# Design review: a minibinder for a Terrabacter DUF306 protein

## The starting design

The target is a DUF306 domain-containing protein from an unclassified Terrabacter, possibly just one domain of it. The binder is a helical miniprotein of 79 residues. Every structure and binding effect here is computed, and none is measured.

Target sequence: MPDAVVPGELEGTWRSLDQGSAEVLYTFRPDGRFERAEVMMQSRSSGTFEFDIGTKGVVDVTGPTLTLTPQGGVQTLHDPDSPSGSYDGRPLDDLSKETYRWSREGENLVLVGRFGAVTYEPMTQEAPR

Starting binder: NRLRRIRRKLKEAEDEEDFAEVVEDFIDYAREVAESGDEEEQNDAFRLFIKILFALLRAGARELFQQLIFFFKKVKLLQ

Here is the predicted structure of the unmutated complex.
């Protein structure tokens, strides 16, 4: 059972800014669990293309260092132009740990990866997928 | 094969130049696969595309991420 403590400044649901048709959402819970959704959507004449990766696991926060330990997840592809390439709920095959540095910039959350920062804005739990 | 080589390069990538090579190699490969008519290979290529795309996004490699997104809008990998 993890003893991870999630600071109040990190708690909540966050949506990535300025990533085009792709989007990353994080939910960090006070009990040290996280959820992540990675979504790419495109409007097409044939319908809406959508790819989703849902990941769940535990988060450890030590000072400015945020470490994610994925424990499971699924991916779903809805391609209106390729029914044979579409699937629902395929398990993730890579659950490697991920490390970031975190900080706040105004109301936003900043996660710094290996090559740069991605800024996330706070969002309501009612945002559509 | 090329798909396996690109996967290995992605796994071994350490700096932004390494990731740029992965992106360039993938784009060249994906153009050929998109025209091949091999549906299974196209599906495999698409899964690698997604792996590369979100690895770049999470790493903060904004320019490479945008390059790959632009490529995806131009070339449909799944048939």
């Amino acid at each position: 059972m993890p003893d991870a403590v999630v600071p109040g400044e990190l708690e909540g649901t966050w949506r990535s800014l300025d990533q085009g048709s792709a989007e990353v959402l994080y939910t960090f819970r006070p009990d040290g669990r996280f959820e992540r959704a990675e979504v790419m959507m495109q409007s097409r004449s044939s319908g809406t293309f959508e790819f989703d990766i849902g990941t769940k696991g535990v988060v450890d926060v030590t000072g400015p260092t945020l470490t994610l330990t994925p424990q499971g997840g699924v991916q779903t592809l809805h391609d209106p132009d390729s029914p044979s390439g579409s699937y629902d709920g395929r398990p993730l095959d890579d659950l490697s740990k991920e490390t970031y540095r975190w900080s706040r910039e105004g109301e936003n959350l900043v996660l710094v990866g290996r090559f740069g920062a991605v800024t996330y804005e706070p969002m309501t739990q009612e945002a559509p997928r | 094969n090329r798909l396996r080589r690109i996967r290995r390069k992605l796994k071994e990538a350490e700096d932004e130049e390494d990731f740029a090579e992965v992106v360039e190699d993938f784009i060249d490969y994906a153009r050929e696969v998109a025209e091949s008519g091999d549906e299974e290979e196209q599906n495999d290529a698409f899964r690698l595309f997604i792996k590369i795309l979100f690895a770049l996004l999470r790493a903060g490699a904004r320019e490479l991420f945008q390059q790959l997104i632009f490529f995806f809008k131009k070339v449909k990998l799944l048939q």

The binder lays helices 3 and 4 across the target's strands. Binder F46, I50, F54, L57, F65 and F72 cover a largely nonpolar surface that includes target A22, V24, M40, F49, F51 and L77. Binder R58 reaches an acidic patch, while E16, F19, A59 and A61 gather around target F115 in a loop.

Each variant is built on and compared with the baseline, the leading design at that point.

## G to W at position 60, R to K at 62, Q to G at 79

Binder G60, in the loop between helices 3 and 4, grazes target F115, G116 and V118. Binder R62 hydrogen-bonds to the backbone of target D18, and binder Q79 brushes target D81 and S82.

Basically, these substitutions push predicted binding far downward. No reliable pose emerges. Tryptophan may crowd the turn, but its effect cannot be separated from the others.

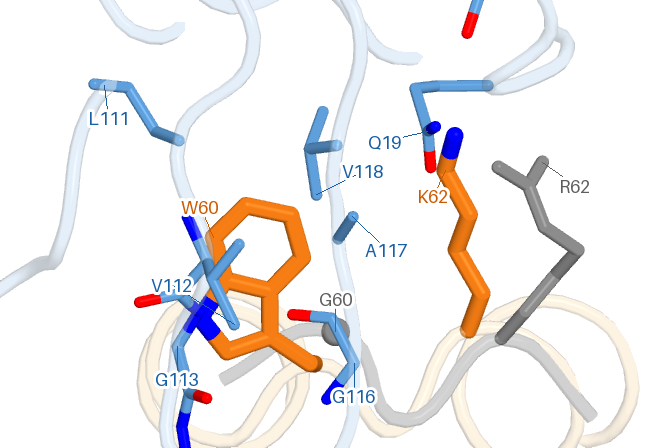
G to W at 60 and R to K at 62, overlaid on the baseline pose near target Q19, R114 and V118, with old side chains gray, new ones orange and target residues blue. Throughout, dashed lines are the polar contacts of just the one model drawn; the text goes by what most predictions agree on, which may be fewer bonds.

## F to L at position 49, L to E at 57

In helix 3, binder F49 only skims target M40, whereas binder L57 rests against target Q19 and V24.

Under this pair, modelled affinity moves sharply downward, and the binder's placement becomes uncertain. A plausible cause is the new carboxylate, which would sit beside nonpolar target V24 and acidic E38.

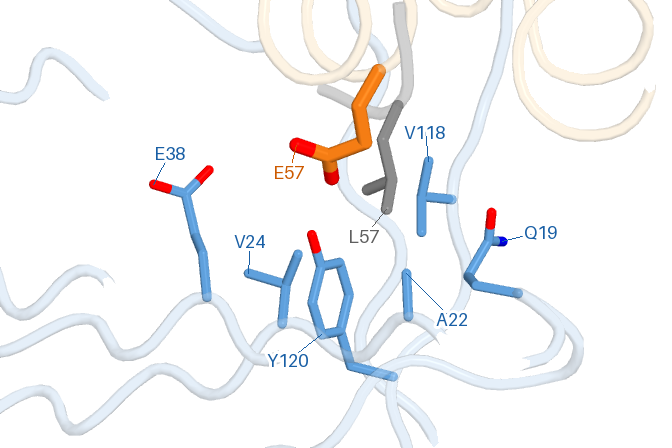
L to E at 57, overlaid on the baseline pose near target Q19, V24 and E38.

## D to E at position 44, K to P at 73

Binder D44 in helix 3 has no lasting target contact, and binder K73 in helix 4 grazes target Q42.

The predicted consequence for complex formation is essentially no difference, so the baseline stays. Neither new residue engages the target, though binder L53 now leans on target M40. Proline often disrupts helices but seems tolerated here.

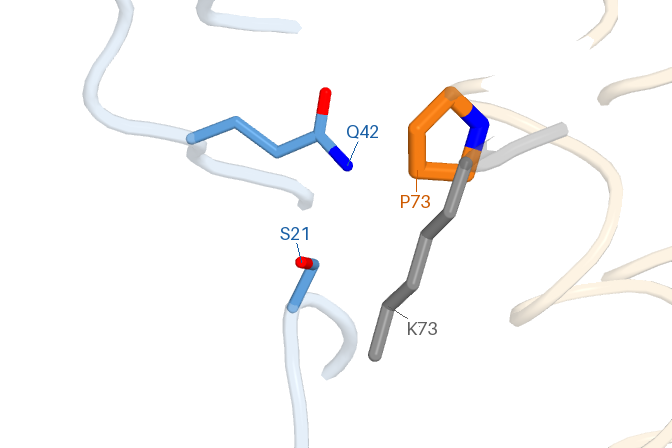
K to P at 73, with target S21 and Q42.

## D to E at position 15, F to D at 54, R to Y at 58

Binder loop residue D15 brushes target F115. In helix 3, F54 covers target A22, V24, E38 and F51. Binder R58 forms salt bridges with target E38 and E98 and lies against Y100 and the like-charged R36.

Binding-wise, this variant is predicted to be impaired, and its pose is unreliable. It puts a negative charge on a nonpolar patch and removes a positive one from an acidic patch. Either could be costly.

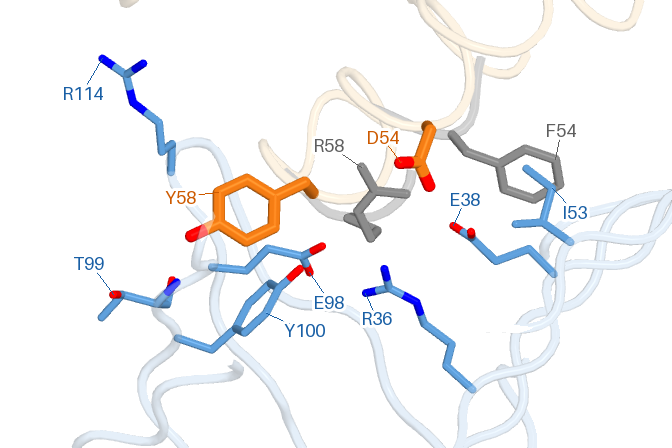
F to D at 54 and R to Y at 58, overlaid on the baseline pose near target R36, E38, I53 and E98.

## R to Y at position 58, F to L at 72

Binder R58 pairs with target E38 and E98, and binder F72 in helix 4 lies against target M40 and Q42.

With these substitutions, computed affinity falls steeply, leaving no dependable pose. Tyrosine cannot form the salt bridges and leucine offers less surface than phenylalanine, so both may contribute.

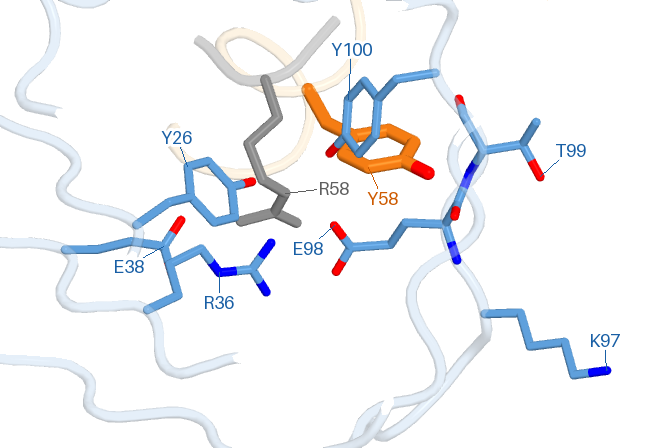
R to Y at 58, overlaid on the baseline pose near target R36, E38 and E98.

## L to Y at position 53, R to Y at 62

Binder L53 in helix 3 skims target M40, and binder R62, at the start of helix 4, bonds to the backbone of target D18.

The two tyrosines give a worse predicted binder. Its placement is too uncertain for contacts to explain why.

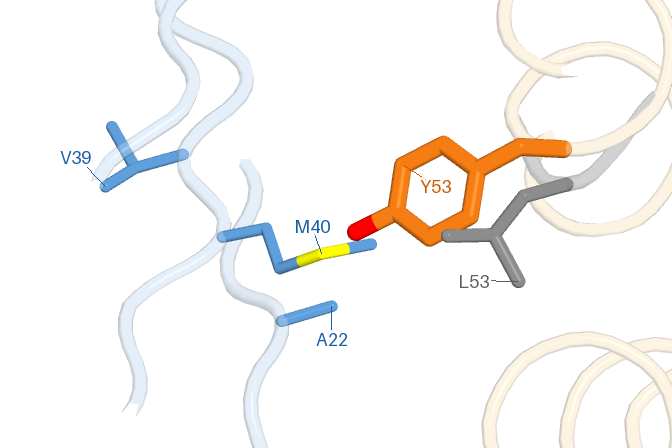
L to Y at 53, with target A22, V39 and M40.

## D to N at position 15, F to L at 54, Q to E at 66

Binder D15 brushes target F115, binder F54 covers the patch around target V24 and F51, and binder Q66 in helix 4 has no consistent partner.

Basically, this set pushes predicted binding upward, and it becomes the baseline. The binder settles differently: L54 meets target I53, L57 extends to target A22 and E38, and L53 meets target M40. Binder E66 hydrogen-bonds to the side chain and backbone of target S21, while N15 still just brushes target F115.

Binder R47 leaves target R90, ending a like-charge approach, and binder F46 leaves target F49. The smaller leucine may permit this reseating and the glutamate may secure it, but neither is tested alone.

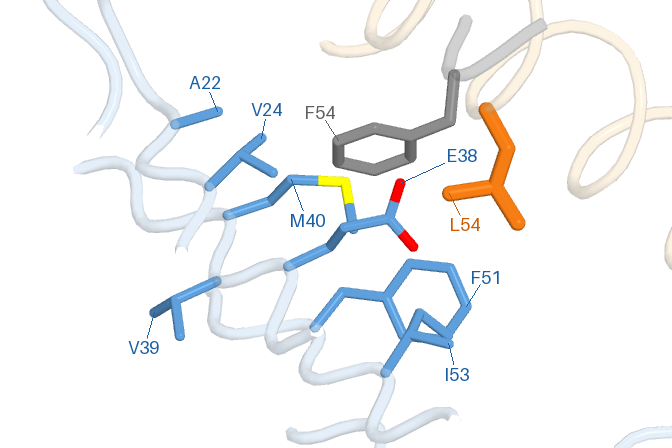
F to L at 54, with target V24, E38, F51 and I53.

## R to I at position 62, I to F at 69

In helix 4, binder R62 lies against target D18 and Q19, retaining its hydrogen bond, and binder I69 touches target Q42.

Under this pair, predicted affinity moves far upward, and both substitutions are carried forward. Binder F69 spreads across target S21, M40, M41, Q42 and F49, with a backbone hydrogen bond to Q42. Binder I62 keeps only the contact with target Q19.

The ring probably fills space that isoleucine leaves open, though the credit belongs to the pair. The bond to target D18 appears dispensable, so its loss is a weak explanation for the lysine and tyrosine results at 62.

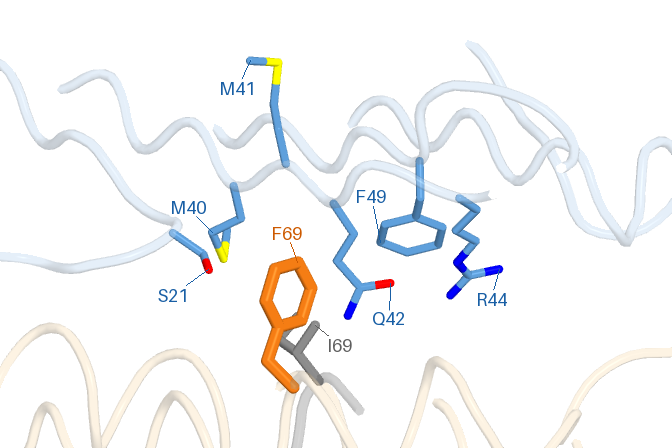
I to F at 69, with target S21, M40, Q42 and F49.

## N to E at position 43, F to I at 72, L to P at 78

Binder N43 in helix 3 has no lasting target contact. In helix 4, F72 now rests on target F49, and L78 on target G85.

The predicted consequence for complex formation is a loss. Binder I72 merely grazes target R44, P78 grazes target S82, and E43 finds no partner. Binder Q79 also loses a backbone hydrogen bond to target S84. The end of helix 4 seems to loosen its grip.

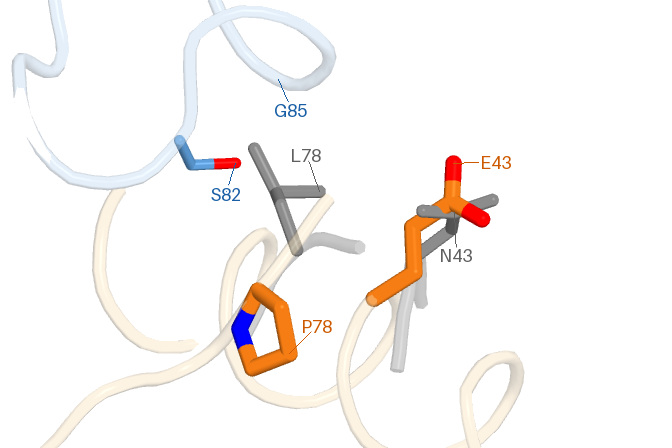
L to P at 78 and N to E at 43, with target S82 and G85.

## K to P at position 73, K to V at 76

In helix 4, binder K73 now lies along target Q42 and R44 and bonds to the backbone of S43. Binder K76 bonds to the backbone of target D81.

Binding-wise, this variant is predicted to be improved, and it becomes the baseline. Binder P73 contacts target Q42, R44 and F49, while V76 contacts target F49 and G85. Binder F72 and L53 gain target F51, and binder R47 forms a salt bridge with target D93. Binder L53 leaves target M40, and Q79 loses its bond to target S84.

Compact nonpolar side chains likely suit target F49 better than lysines do. The earlier proline variant shows no predicted gain, so any benefit may depend on neighbors such as binder F69 and V76.

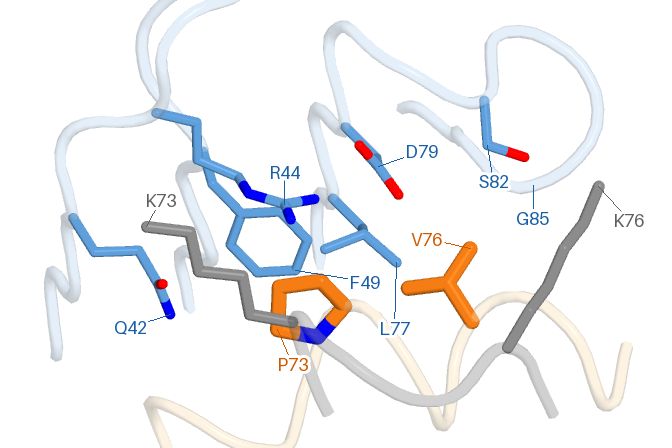
K to P at 73 and K to V at 76, with the old binder overlaid on the new pose near target R44, F49 and G85.

## R to I at position 58, F to Y at 72

Binder R58 still bridges to target E38 and E98, and binder F72 nestles among target F49, F51 and L77.

With these substitutions, predicted affinity falls sharply, and no trustworthy pose remains. Isoleucine cannot pair with the acids, and tyrosine may bury a hydroxyl without a partner.

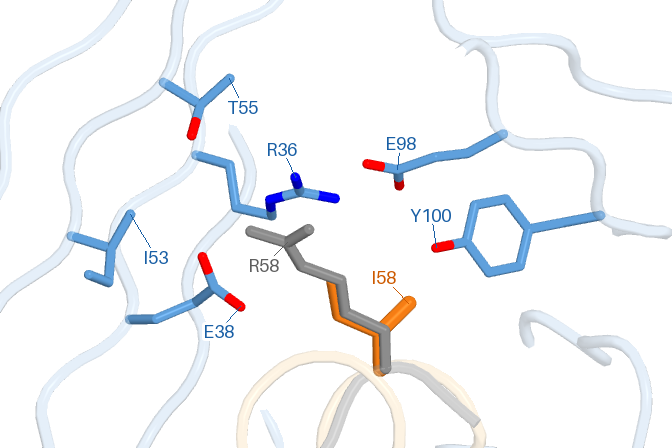
R to I at 58, with target R36, E38 and E98.

## E to Q at position 16, F to G at 72, V to G at 76

Binder E16 in helix 2 lies against target F115. Binder F72 occupies its nonpolar pocket, and V76 covers target F49 and G85.

The result is a much worse predicted binder. Neither glycine holds a contact, and binder Q16 only grazes target F115, although binder A59 gains it. Binder Q79 loses hydrogen bonds to target G85 and R90. The glycines probably both strip away packing and weaken helix 4.

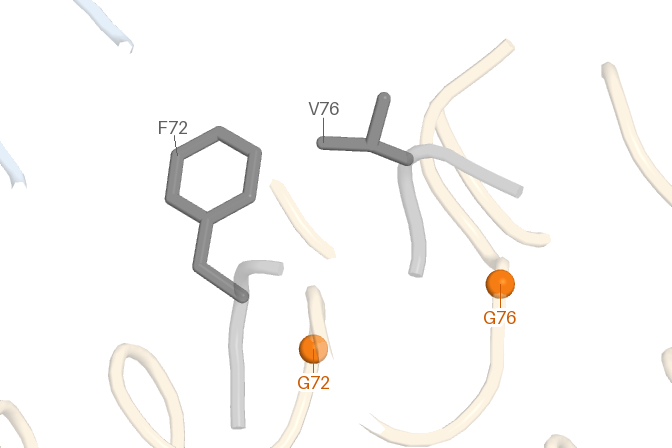
V to G at 76 and F to G at 72, with the old binder overlaid on the new pose and no target residue near enough to draw.

## E to L at position 12, A to D at 61, F to L at 65

Binder E12 in helix 1 has no regular partner. Binder loop residue A61 touches target F115, and F65 in helix 4 covers target A22 and M40.

Basically, these substitutions push modelled binding far downward. Binder L12 stays unengaged, D61 puts a charge against target F115, and L65 scarcely reaches target A22. Binder L53 and L57 pick up target M40, but A59 loses its backbone bond to target G116. The misplaced charge and the smaller side chain are both plausible causes.

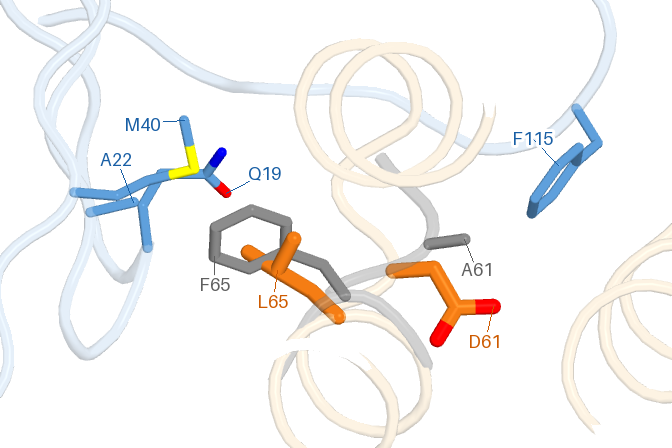
F to L at 65 and A to D at 61, with target A22, M40 and F115.

## L to Y at position 54, G to F at 60, F to L at 72

Binder L54 touches target I53, G60 grazes target F115 and V118, and F72 sits among target F49, F51 and L77.

Under this set, computed affinity moves steeply downward. Binder F60 reaches broadly, including target Y100, L111 and V118, and Y54 adds target D94, but L72 keeps only target F49. The binder repositions, F46 leaving target Y87 and R47 losing target D93. The added bulk may lever it out of place, so more local contact need not help.

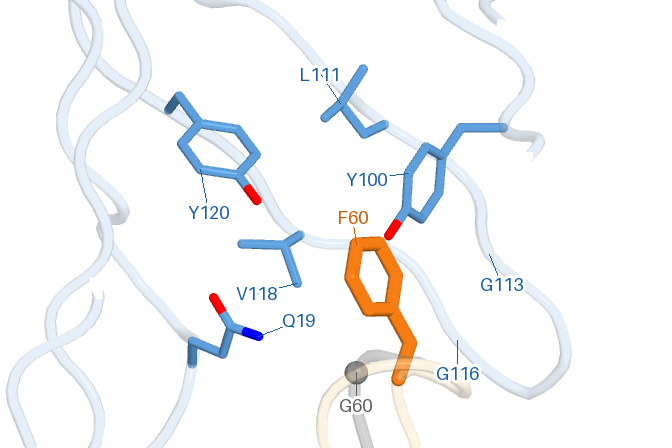
G to F at 60, with target Y100, L111 and V118.

## L to Y at position 10, K to D at 11, P to K at 73

In helix 1, binder L10 and K11 hydrogen-bond to target R114 through their backbones. Binder P73 contacts target Q42, R44 and F49.

The predicted consequence for complex formation is a loss. The backbone bonds survive, but binder K73 touches only target R44, and Q79 loses its bonds to target G85 and R90. New contacts from binder L57 and A59 apparently do not compensate. This fits a packing role for proline in this baseline, without isolating it.

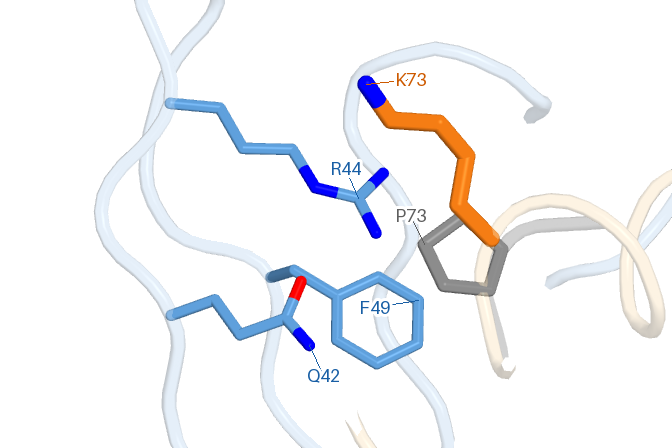
P to K at 73, with target Q42, R44 and F49.

## E to S at position 14, A to G at 55, F to W at 72

Binder E14 in a loop and A55 in helix 3 both skim target R114. Binder F72 fills the pocket at target F49, F51 and L77.

Binding-wise, this variant is predicted to be severely impaired. Binder S14 still skims target R114, and G55 loses touch. Binder W72 keeps the pocket contacts, but P73 and V76 both leave target F49, and P73 also leaves target Q42. The larger ring may prop helix 4 away, and glycine may destabilize helix 3.

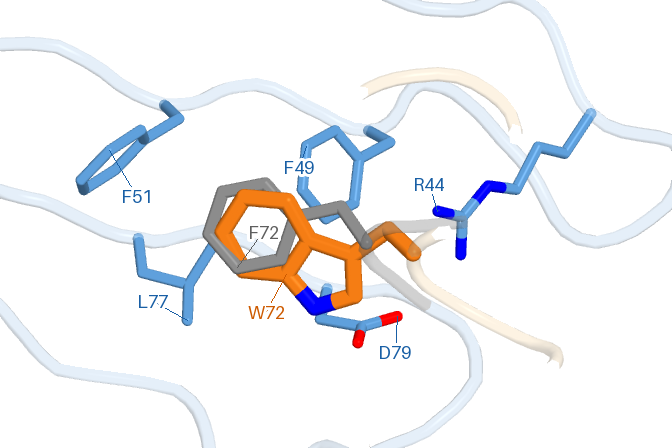
F to W at 72, with target F49, F51 and L77.

## A to E at position 13, Q to M at 79

Binder loop residue A13 bonds through its backbone to target R114. The terminal Q79 lies against target G85 and Y87 and hydrogen-bonds to R90 and the G85 backbone.

With this pair, predicted affinity falls. Binder E13 retains the backbone bond and A59 gains target R114 and F115, but M79 holds no contact. Methionine lacks the amide that likely tethers this end of the binder.

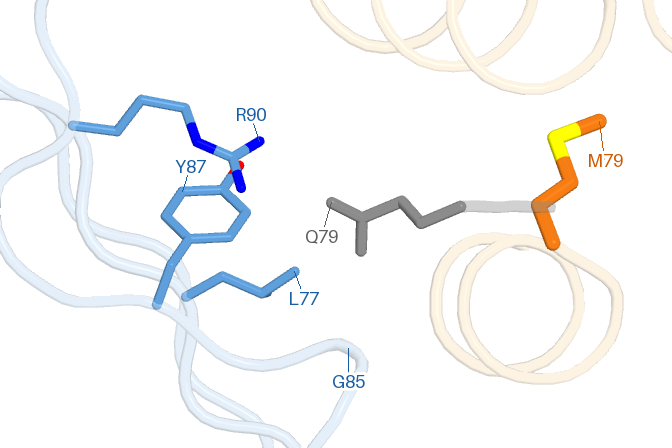
Q to M at 79, with target G85, Y87 and R90.

## The final design

The best design carries D to N at position 15, F to L at 54, R to I at 62, Q to E at 66, I to F at 69, K to P at 73 and K to V at 76. It is predicted to bind far better than the start, with a confidently modelled interface.

Final binder: NRLRRIRRKLKEAENEEDFAEVVEDFIDYAREVAESGDEEEQNDAFRLFIKILLALLRAGAIELFEQLFFFFPKVVLLQ

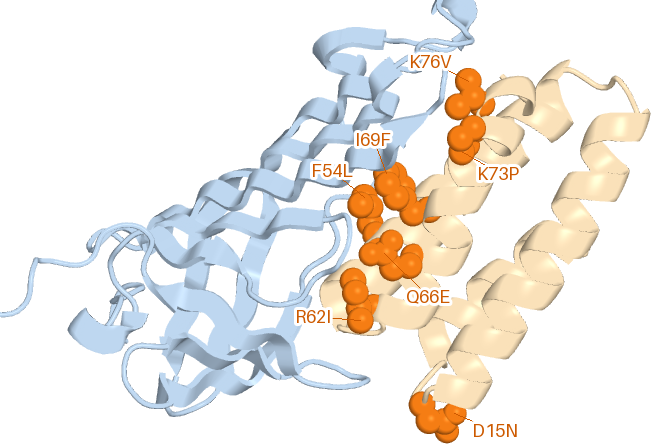
The final complex, with the target pale blue, the binder pale orange and side chains that differ from the start as orange spheres.

## What this target wants

Since every variant combines substitutions, preferences at single positions are inferences.

The predictions favor a closely fitted nonpolar face on binder helix 4: phenylalanine at 65 and 69 over target M40, phenylalanine at 72 among target F49, F51 and L77, and compact proline and valine at 73 and 76. Every variant that replaces binder F72, whether with something smaller, larger or more polar, has weaker predicted binding. Leucines at binder positions 53, 54 and 57 continue this surface along helix 3, and isoleucine suits 62.

Around it, the predictions favor matched polar groups: binder R58 for target E38 and E98, E66 for target S21, and Q79 for target G85 and R90. Binder R47 and K51 also pair with target D93 and D94, though neither is varied. Binder positions 10, 11 and 13 hold target R114 through their backbones, apparently regardless of side chain.

The predictions disfavor acids at binder positions 54, 57 and 61, large rings at 60, glycines on the contact helices, and losing the positive charge at 58.